# Reshaping a minibinder for a Caldilineaceae monooxygenase

The starting design is a 94-residue minibinder that lays its third helix against a largely helical, methionine-rich surface of its target, an antibiotic biosynthesis monooxygenase from Caldilineaceae.

Target: MTDRIRMVAEFTVKPENLAAFKRLVGQIVDLVARNEPDALSYEWFFNDDESICTILEVYKDVPAVNAHMANVGPTLYEIMDVAPMTLLHVCGAVPDEMKPTIASMGGTVHTPFAGITREFVAA

Starting design: SEEEERKRERQRLIEELERMAELVEKFIEKLERFLEKLESASGGSSSSSSSSSSSSSGGSSIEDLIEELKWEIQKARFLRAVIYFIIIMLEALN

Co-folded model of the target and the binder:
């Protein structure tokens, strides 16, 4: 699907903020599960000592990204009080008008080059 | 009718959000100017003085304030981005 937008993000978390961070992530995941049918994948991963949290995100299209930011933006803003976002890669065919906003957040845009995507088929 | 009234309400909200984004932008500009002043003050005094070691319990050295200010600027830029995405969603409904 050439319309899909994929993101990789990273937060760096201090030990004293870890419990608050996990609680807020639980809230975000719940909001996505309830309100964003077009967020096709939204997964948070920790490294071994839980100092770095990586997020892998797949959205159906640009409108799904906009819906995501409107739905969880305020909660992500709260997360930034306990952990800075230290990486944002936005992968896909991103409209030109969205690029300045991504850059202002410290993100970079990566355009499609090559690959395959397969979908689960529950038989 | 009701559809026209909702469209007018969304347009008024878009205009308010645009004004908010402008205020956030001006706030960011002020923070960035303050950061420049702090960085100038830090650079003028600092390079050989690792005794700025901040063994003081305050931990409020100029370097700490610079780091906090950079973090606040990042948060303000994120808030502006959220406003932008909400505007885009409202425009898509019109």
């Amino acid at each position: 699907m050439t319309d899909r937008i994929r993101m990789v993000a990273e937060f760096t978390v201090k030990p004293e903020n870890l419990a608050a961070f996990k609680r807020l992530v639980g809230q975000i995941v719940d909001l996505v599960a309830r309100n964003e049918p077009d967020a096709l994948s939204y997964e948070w991963f920790f490294n071994d000592d839980e100092s770095i949290c990586t997020i892998l995100e797949v959205y159906k299209d640009v409108p799904a990204v906009n819906a995501h930011m409107a739905n969880v933006g305020p909660t992500l803003y709260e997360i930034m009080d306990v952990a800075p976002m230290t990486l944002l890669h936005v992968c896909g065919a991103v409209p030109d008008e969205m690029k300045p906003t991504i850059a202002s957040m410290g993100g970079t845009v990566h355009t499609p080059f090559a690959g395959i995507t397969r979908e689960f088929v529950a038989a | 009718s009701e559809e026209e009234e909702r469209k007018r309400e969304r347009q008024r909200l878009i205009e308010e959000l645009e004004r908010m984004a402008e205020l956030v932008e001006k706030f960011i500009e002020k923070l960035e100017r303050f950061l420049e002043k702090l960085e100038s003050a830090s650079g003028g005094s600092s390079s050989s003085s690792s005794s700025s070691s901040s063994s003081s319990s305050g931990g409020s050295s100029i370097e700490d304030l610079i780091e906090e200010l950079k973090w606040e600027i990042q948060k303000a830029r994120f808030l502006r981005a959220v406003i932008y995405f909400i505007i885009i969603m409202l425009e898509a409904l019109n």

At the centre, binder F78 nestles among target M69, L76, Y77, M80 and M105. Binder W71 meets target M80 and P84 at one end, while binder F85, I88 and M89 gather around target N66 at the other.

All structures and binding outcomes here are computed, not measured. Each design alters the parent, the best design so far. Residues belong to the binder unless marked as the target's.

## R to N at position 77, F to S at position 85

R77 touches target S104; F85 covers target N66, M69, M98 and T101. Which way does binding move with these changes?

Prediction: Upward. This becomes the parent.

N77 hydrogen-bonds to the backbone of target S104, and S85 rests against target M69 and A70. The new bond, reduced bulk or both may help seat the helix.

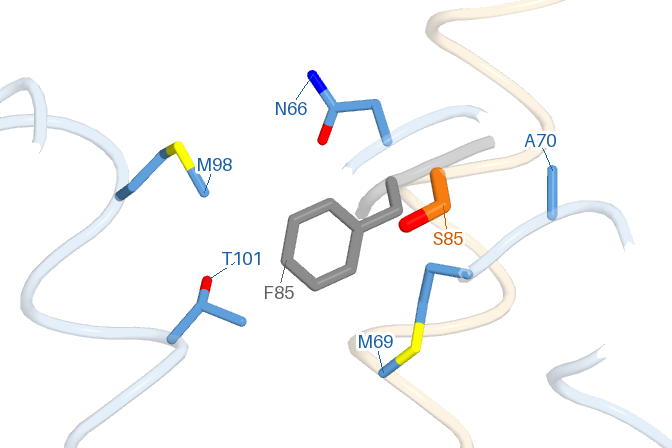
F to S at position 85, old side chain gray and new orange, with target N66, M69 and A70 in blue. Dashes in these pictures mark polar contacts in a single prediction; a bond that most other predictions lack is treated as absent in the text.

## Q to M at position 74, F to Y at position 78

Q74 touches target M80 and hydrogen-bonds to the backbone of target M85; F78 fills the central pocket. Does this pair give the target a stronger partner than the parent?

Prediction: No, a weaker one.

M74 lies against target M105 and G106, while Y78 keeps the pocket contacts. Its hydroxyl may suit these oily surroundings poorly, though either change could be responsible.

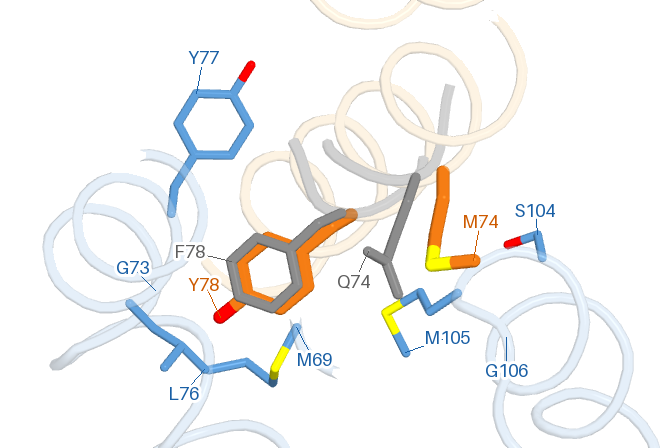
Q to M at position 74 and F to Y at position 78, with target M69, Y77 and M105.

## Q to K at position 74, K to Y at position 75

Q74 and K75 both touch target M80, and K75 forms a salt bridge with target D81. True or false: these changes strengthen binding?

Prediction: False; binding gets much weaker.

The binder cannot be placed reliably. Tyrosine lacks the charge for that salt bridge, one plausible cost.

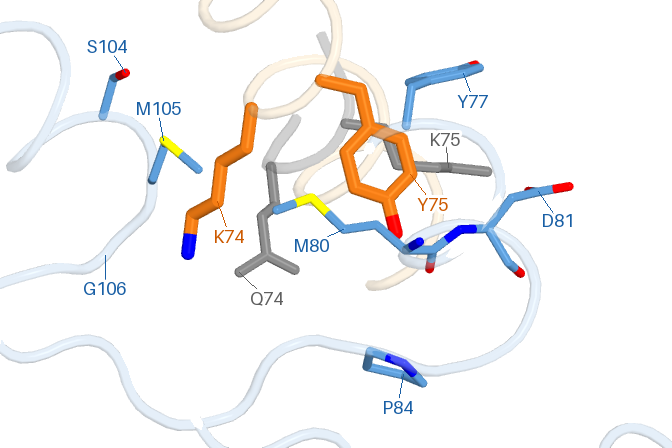
Q to K at position 74 and K to Y at position 75, with target M80 and D81.

## K to R at position 75, L to E at position 79

K75 pairs with target D81; L79 leans on target Y77. If both were changed, would binding suffer?

Prediction: Yes, severely.

R75 preserves the salt bridge, but E79 only grazes target Y77. Trading a hydrophobic contact for a charge is the likelier problem.

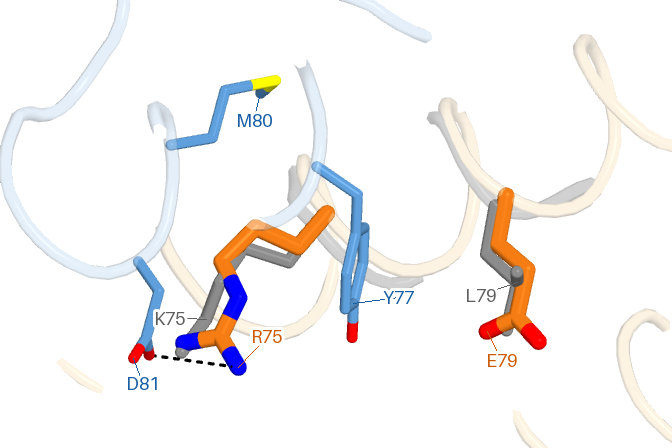
K to R at position 75 and L to E at position 79, with target Y77, M80 and D81.

## S to L at position 85, I to L at position 88

S85 meets target M69 and A70; I88 meets target N66. Where do two leucines take binding?

Prediction: Sharply downward.

L85 touches target N66 and M69, and L88 finds no lasting contact. Added bulk at 85 or altered branching at 88 may spoil the fit.

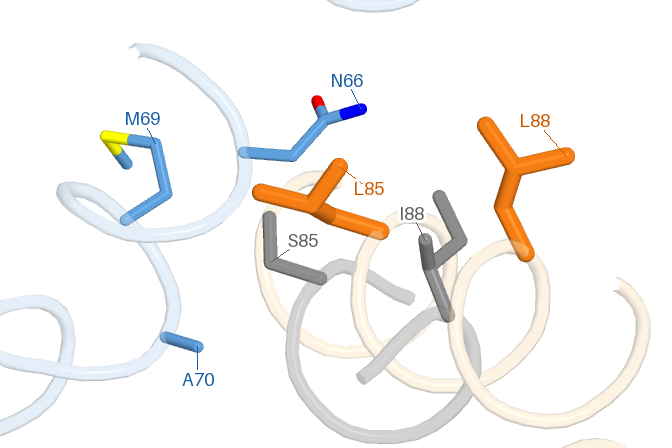
S to L at position 85 and I to L at position 88, with target N66, M69 and A70.

## N to S at position 77, L to I at position 79

N77 bonds to the backbone of target S104; L79 touches target Y77. Is this design a stronger partner than the parent?

Prediction: No, a weaker one.

Both interactions survive, but V82 loses target P74 and S85 loses target A70. The helix may shift, although gains elsewhere leave the cause unclear.

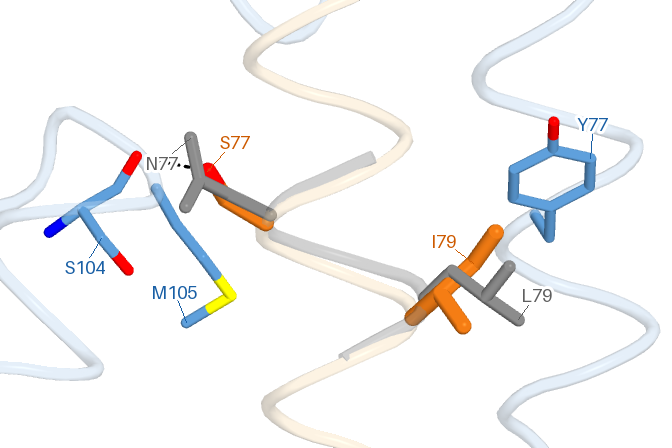
N to S at position 77 and L to I at position 79, with target Y77, S104 and M105.

## S to N at position 85, I to V at position 88

S85 sits against target M69 and A70, and I88 against target N66. True or false: this pair improves binding?

Prediction: False; binding weakens.

N85 hydrogen-bonds to the backbone of target A70, but I86 loses that residue and V88 makes no steady contact. Lost packing may outweigh the bond.

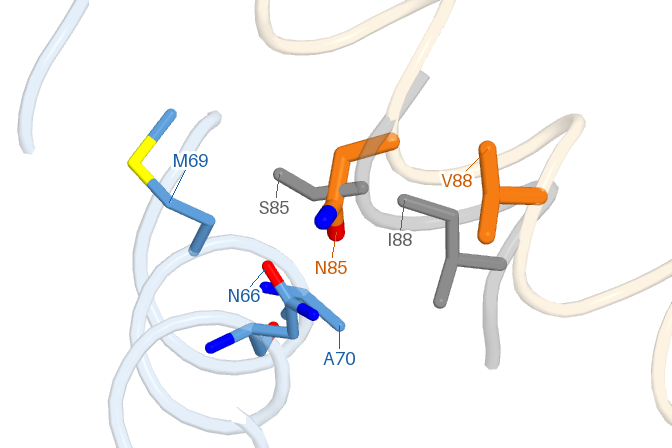
S to N at position 85 and I to V at position 88, with target N66, M69 and A70.

## N to E at position 77, S to D at position 85

N77 bonds to target S104; S85 touches target M69 and A70. Would binding suffer with two acidic replacements?

Prediction: Yes, greatly.

No dependable arrangement emerges. Carboxylates are costly to pull from water, which could disfavor either against these uncharged residues.

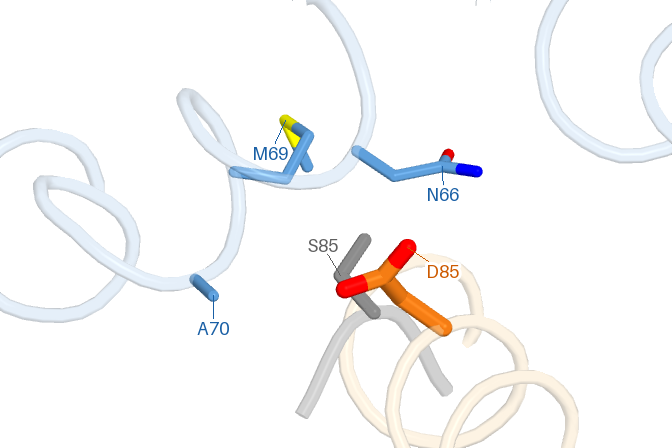
S to D at position 85, with target N66, M69 and A70.

## A to L at position 81, M to I at position 89

A81 skims target M69, T101 and M105; M89 contacts target A67 and A70. Which direction does binding move?

Prediction: Far downward.

L81 now presses on all three neighbors, while I89 only brushes target A70. Leucine may overfill a narrow gap, or the lost packing at 89 may matter.

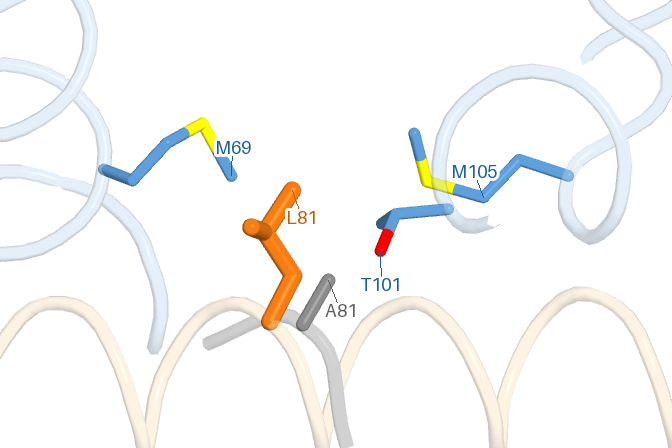
A to L at position 81, with target M69, T101 and M105.

## F to W at position 78, S to K at position 85

F78 occupies the central pocket; S85 adjoins target M69 and A70. Does the target gain a stronger partner?

Prediction: No, a much weaker one.

The placement is too uncertain to assign contacts. Both replacements are larger and lysine adds charge, so crowding or charge burial is possible.

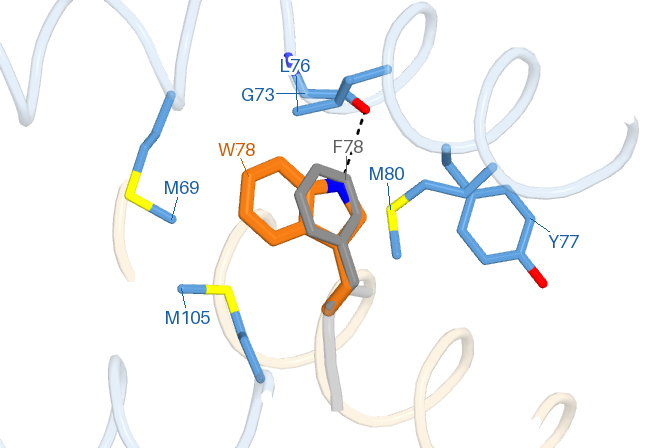
F to W at position 78, with target M69, L76, Y77, M80 and M105.

## K to W at position 75, S to F at position 85

K75 bridges to target D81; S85 contacts target M69 and A70. True or false: these aromatics strengthen binding?

Prediction: False; binding is far weaker.

The binder settles into no convincing position. Removing the salt bridge and restoring bulk at 85 could each contribute.

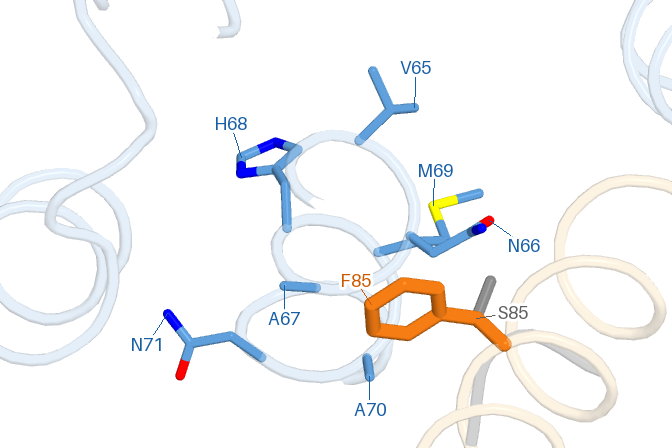
S to F at position 85, overlaid on the parent's pose, with target N66, M69 and A70.

## F to E at position 27

F27, in the first helix, has no steady contact with the target. Would this change hurt binding?

Prediction: No, binding would actually improve. This becomes the parent.

E27 makes no steady contact either, so the interface does not explain the gain.

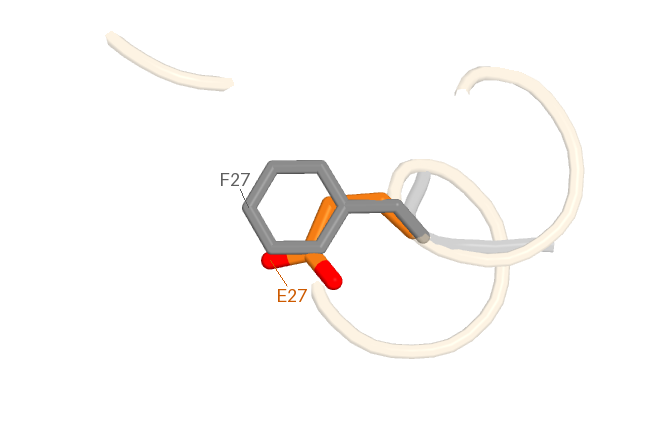
F to E at position 27, with no target residue close enough to draw.

## L to E at position 23, K to E at position 37

L23 and K37, also in the first helix, have no regular target partners. Which way does binding go?

Prediction: Nowhere; it stays about flat, and the parent is kept.

Neither glutamate engages the target. Adding acid to this helix does not appear to be a general recipe.

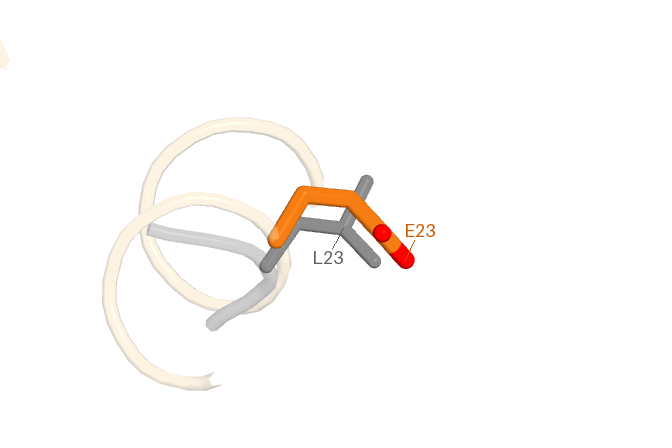
L to E at position 23, with no target residue close enough to draw.

## Q to R at position 74, M to L at position 89

In this parent, Q74 touches target M80 and M105 and bonds to the backbones of target M85 and M105. M89 grazes target N66 and A70. Does this pair make a stronger partner?

Prediction: Yes, a stronger one. Both changes carry forward.

R74 lies along target M105 and G106, and L89 stays peripheral. W71 gains contact with target M85 but loses its bond to target M80. With hydrogen bonds lost, better packing may explain the gain, though neither change is isolated.

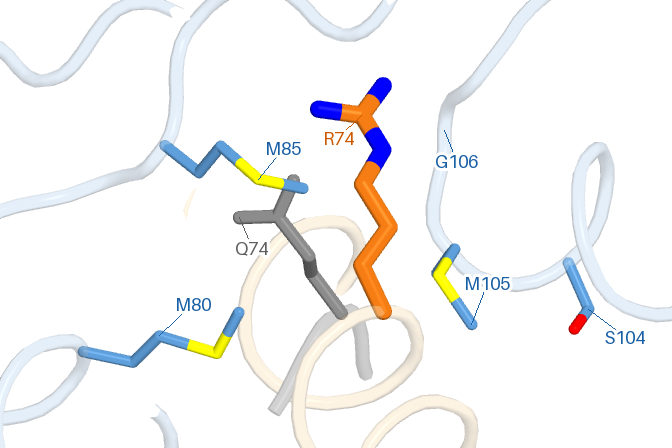
Q to R at position 74, with target M80, M85, M105 and G106.

## N to L at position 77

N77 hydrogen-bonds to the backbone of target S104. True or false: leucine here strengthens binding?

Prediction: False; binding gets much weaker.

L77 still touches target S104, but its side chain cannot make the bond. Because the two residues are similar in size, this lone change suggests that the polar interaction matters.

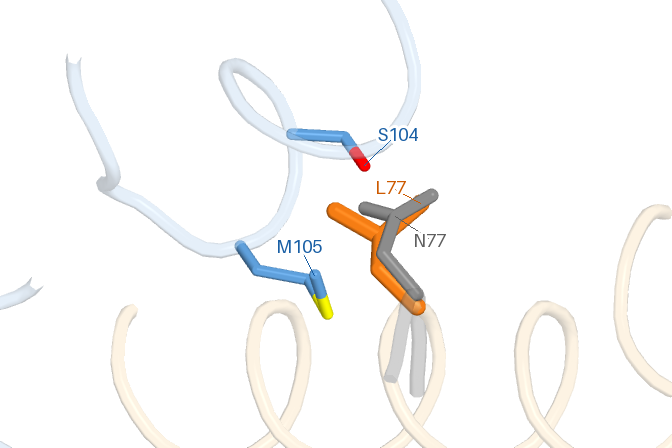
N to L at position 77, with target S104 and M105.

## R to K at position 74, S to R at position 85

R74 contacts target M105 and G106. In this parent, S85 touches target M69 and hydrogen-bonds with target N66 and A70. Would binding suffer with these changes?

Prediction: Yes, badly.

K74 keeps the same partners. R85 bonds to target N66 but leaves target A70, and I88 loses target N66, suggesting crowding at this end.

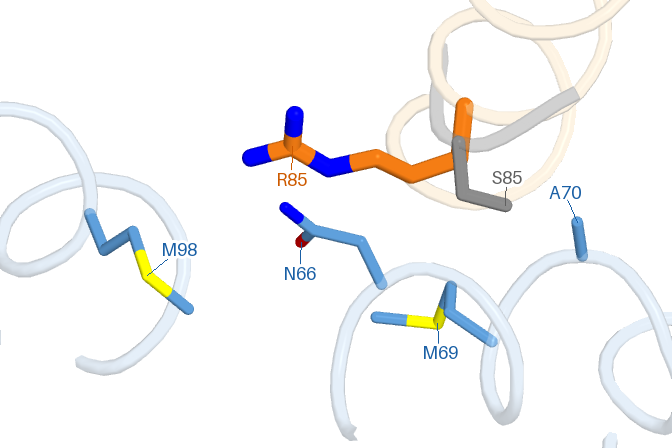
S to R at position 85, with target N66, M69, A70 and M98.

## What this target wants

The best design is predicted to bind far better than the start. It carries F to E at position 27, Q to R at position 74, R to N at position 77, F to S at position 85 and M to L at position 89.

Final design: SEEEERKRERQRLIEELERMAELVEKEIEKLERFLEKLESASGGSSSSSSSSSSSSSGGSSIEDLIEELKWEIRKANFLRAVIYSIIILLEALN

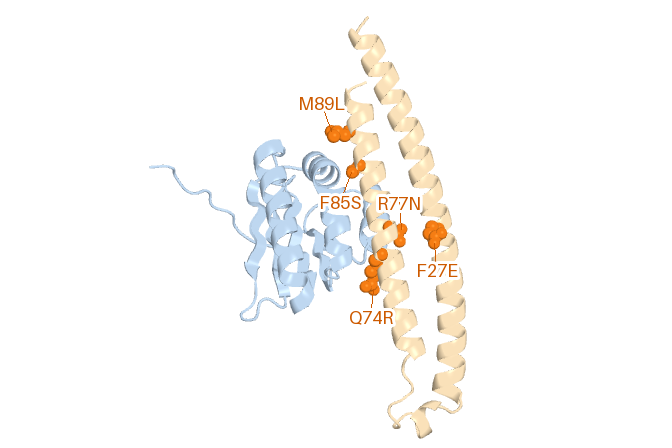
The final complex, target pale blue and binder pale orange, with side chains that differ from the start as orange spheres.

The predictions favor a hydrophobic helix face centred on F78 in the methionine-rich pocket. It is supported by W71 on target M80, P84 and M85, L79 on target Y77, V82 on target G73 and P74, I86 on target A70, and I88 on target N66.

Around that face, they favor a positive K75 opposite target D81, an N77 amide for the backbone of target S104, and a small, neutral S85 beside target A70. R74 and L89 are favored as a pair, and E27 for reasons the contacts do not reveal.

They disfavor leucine at 77 and designs that enlarge 78, 81 or 85, make 75 aromatic, or put acids at 77, 79 or 85. Only the first warning rests on a single change; the rest are inferred from pairs.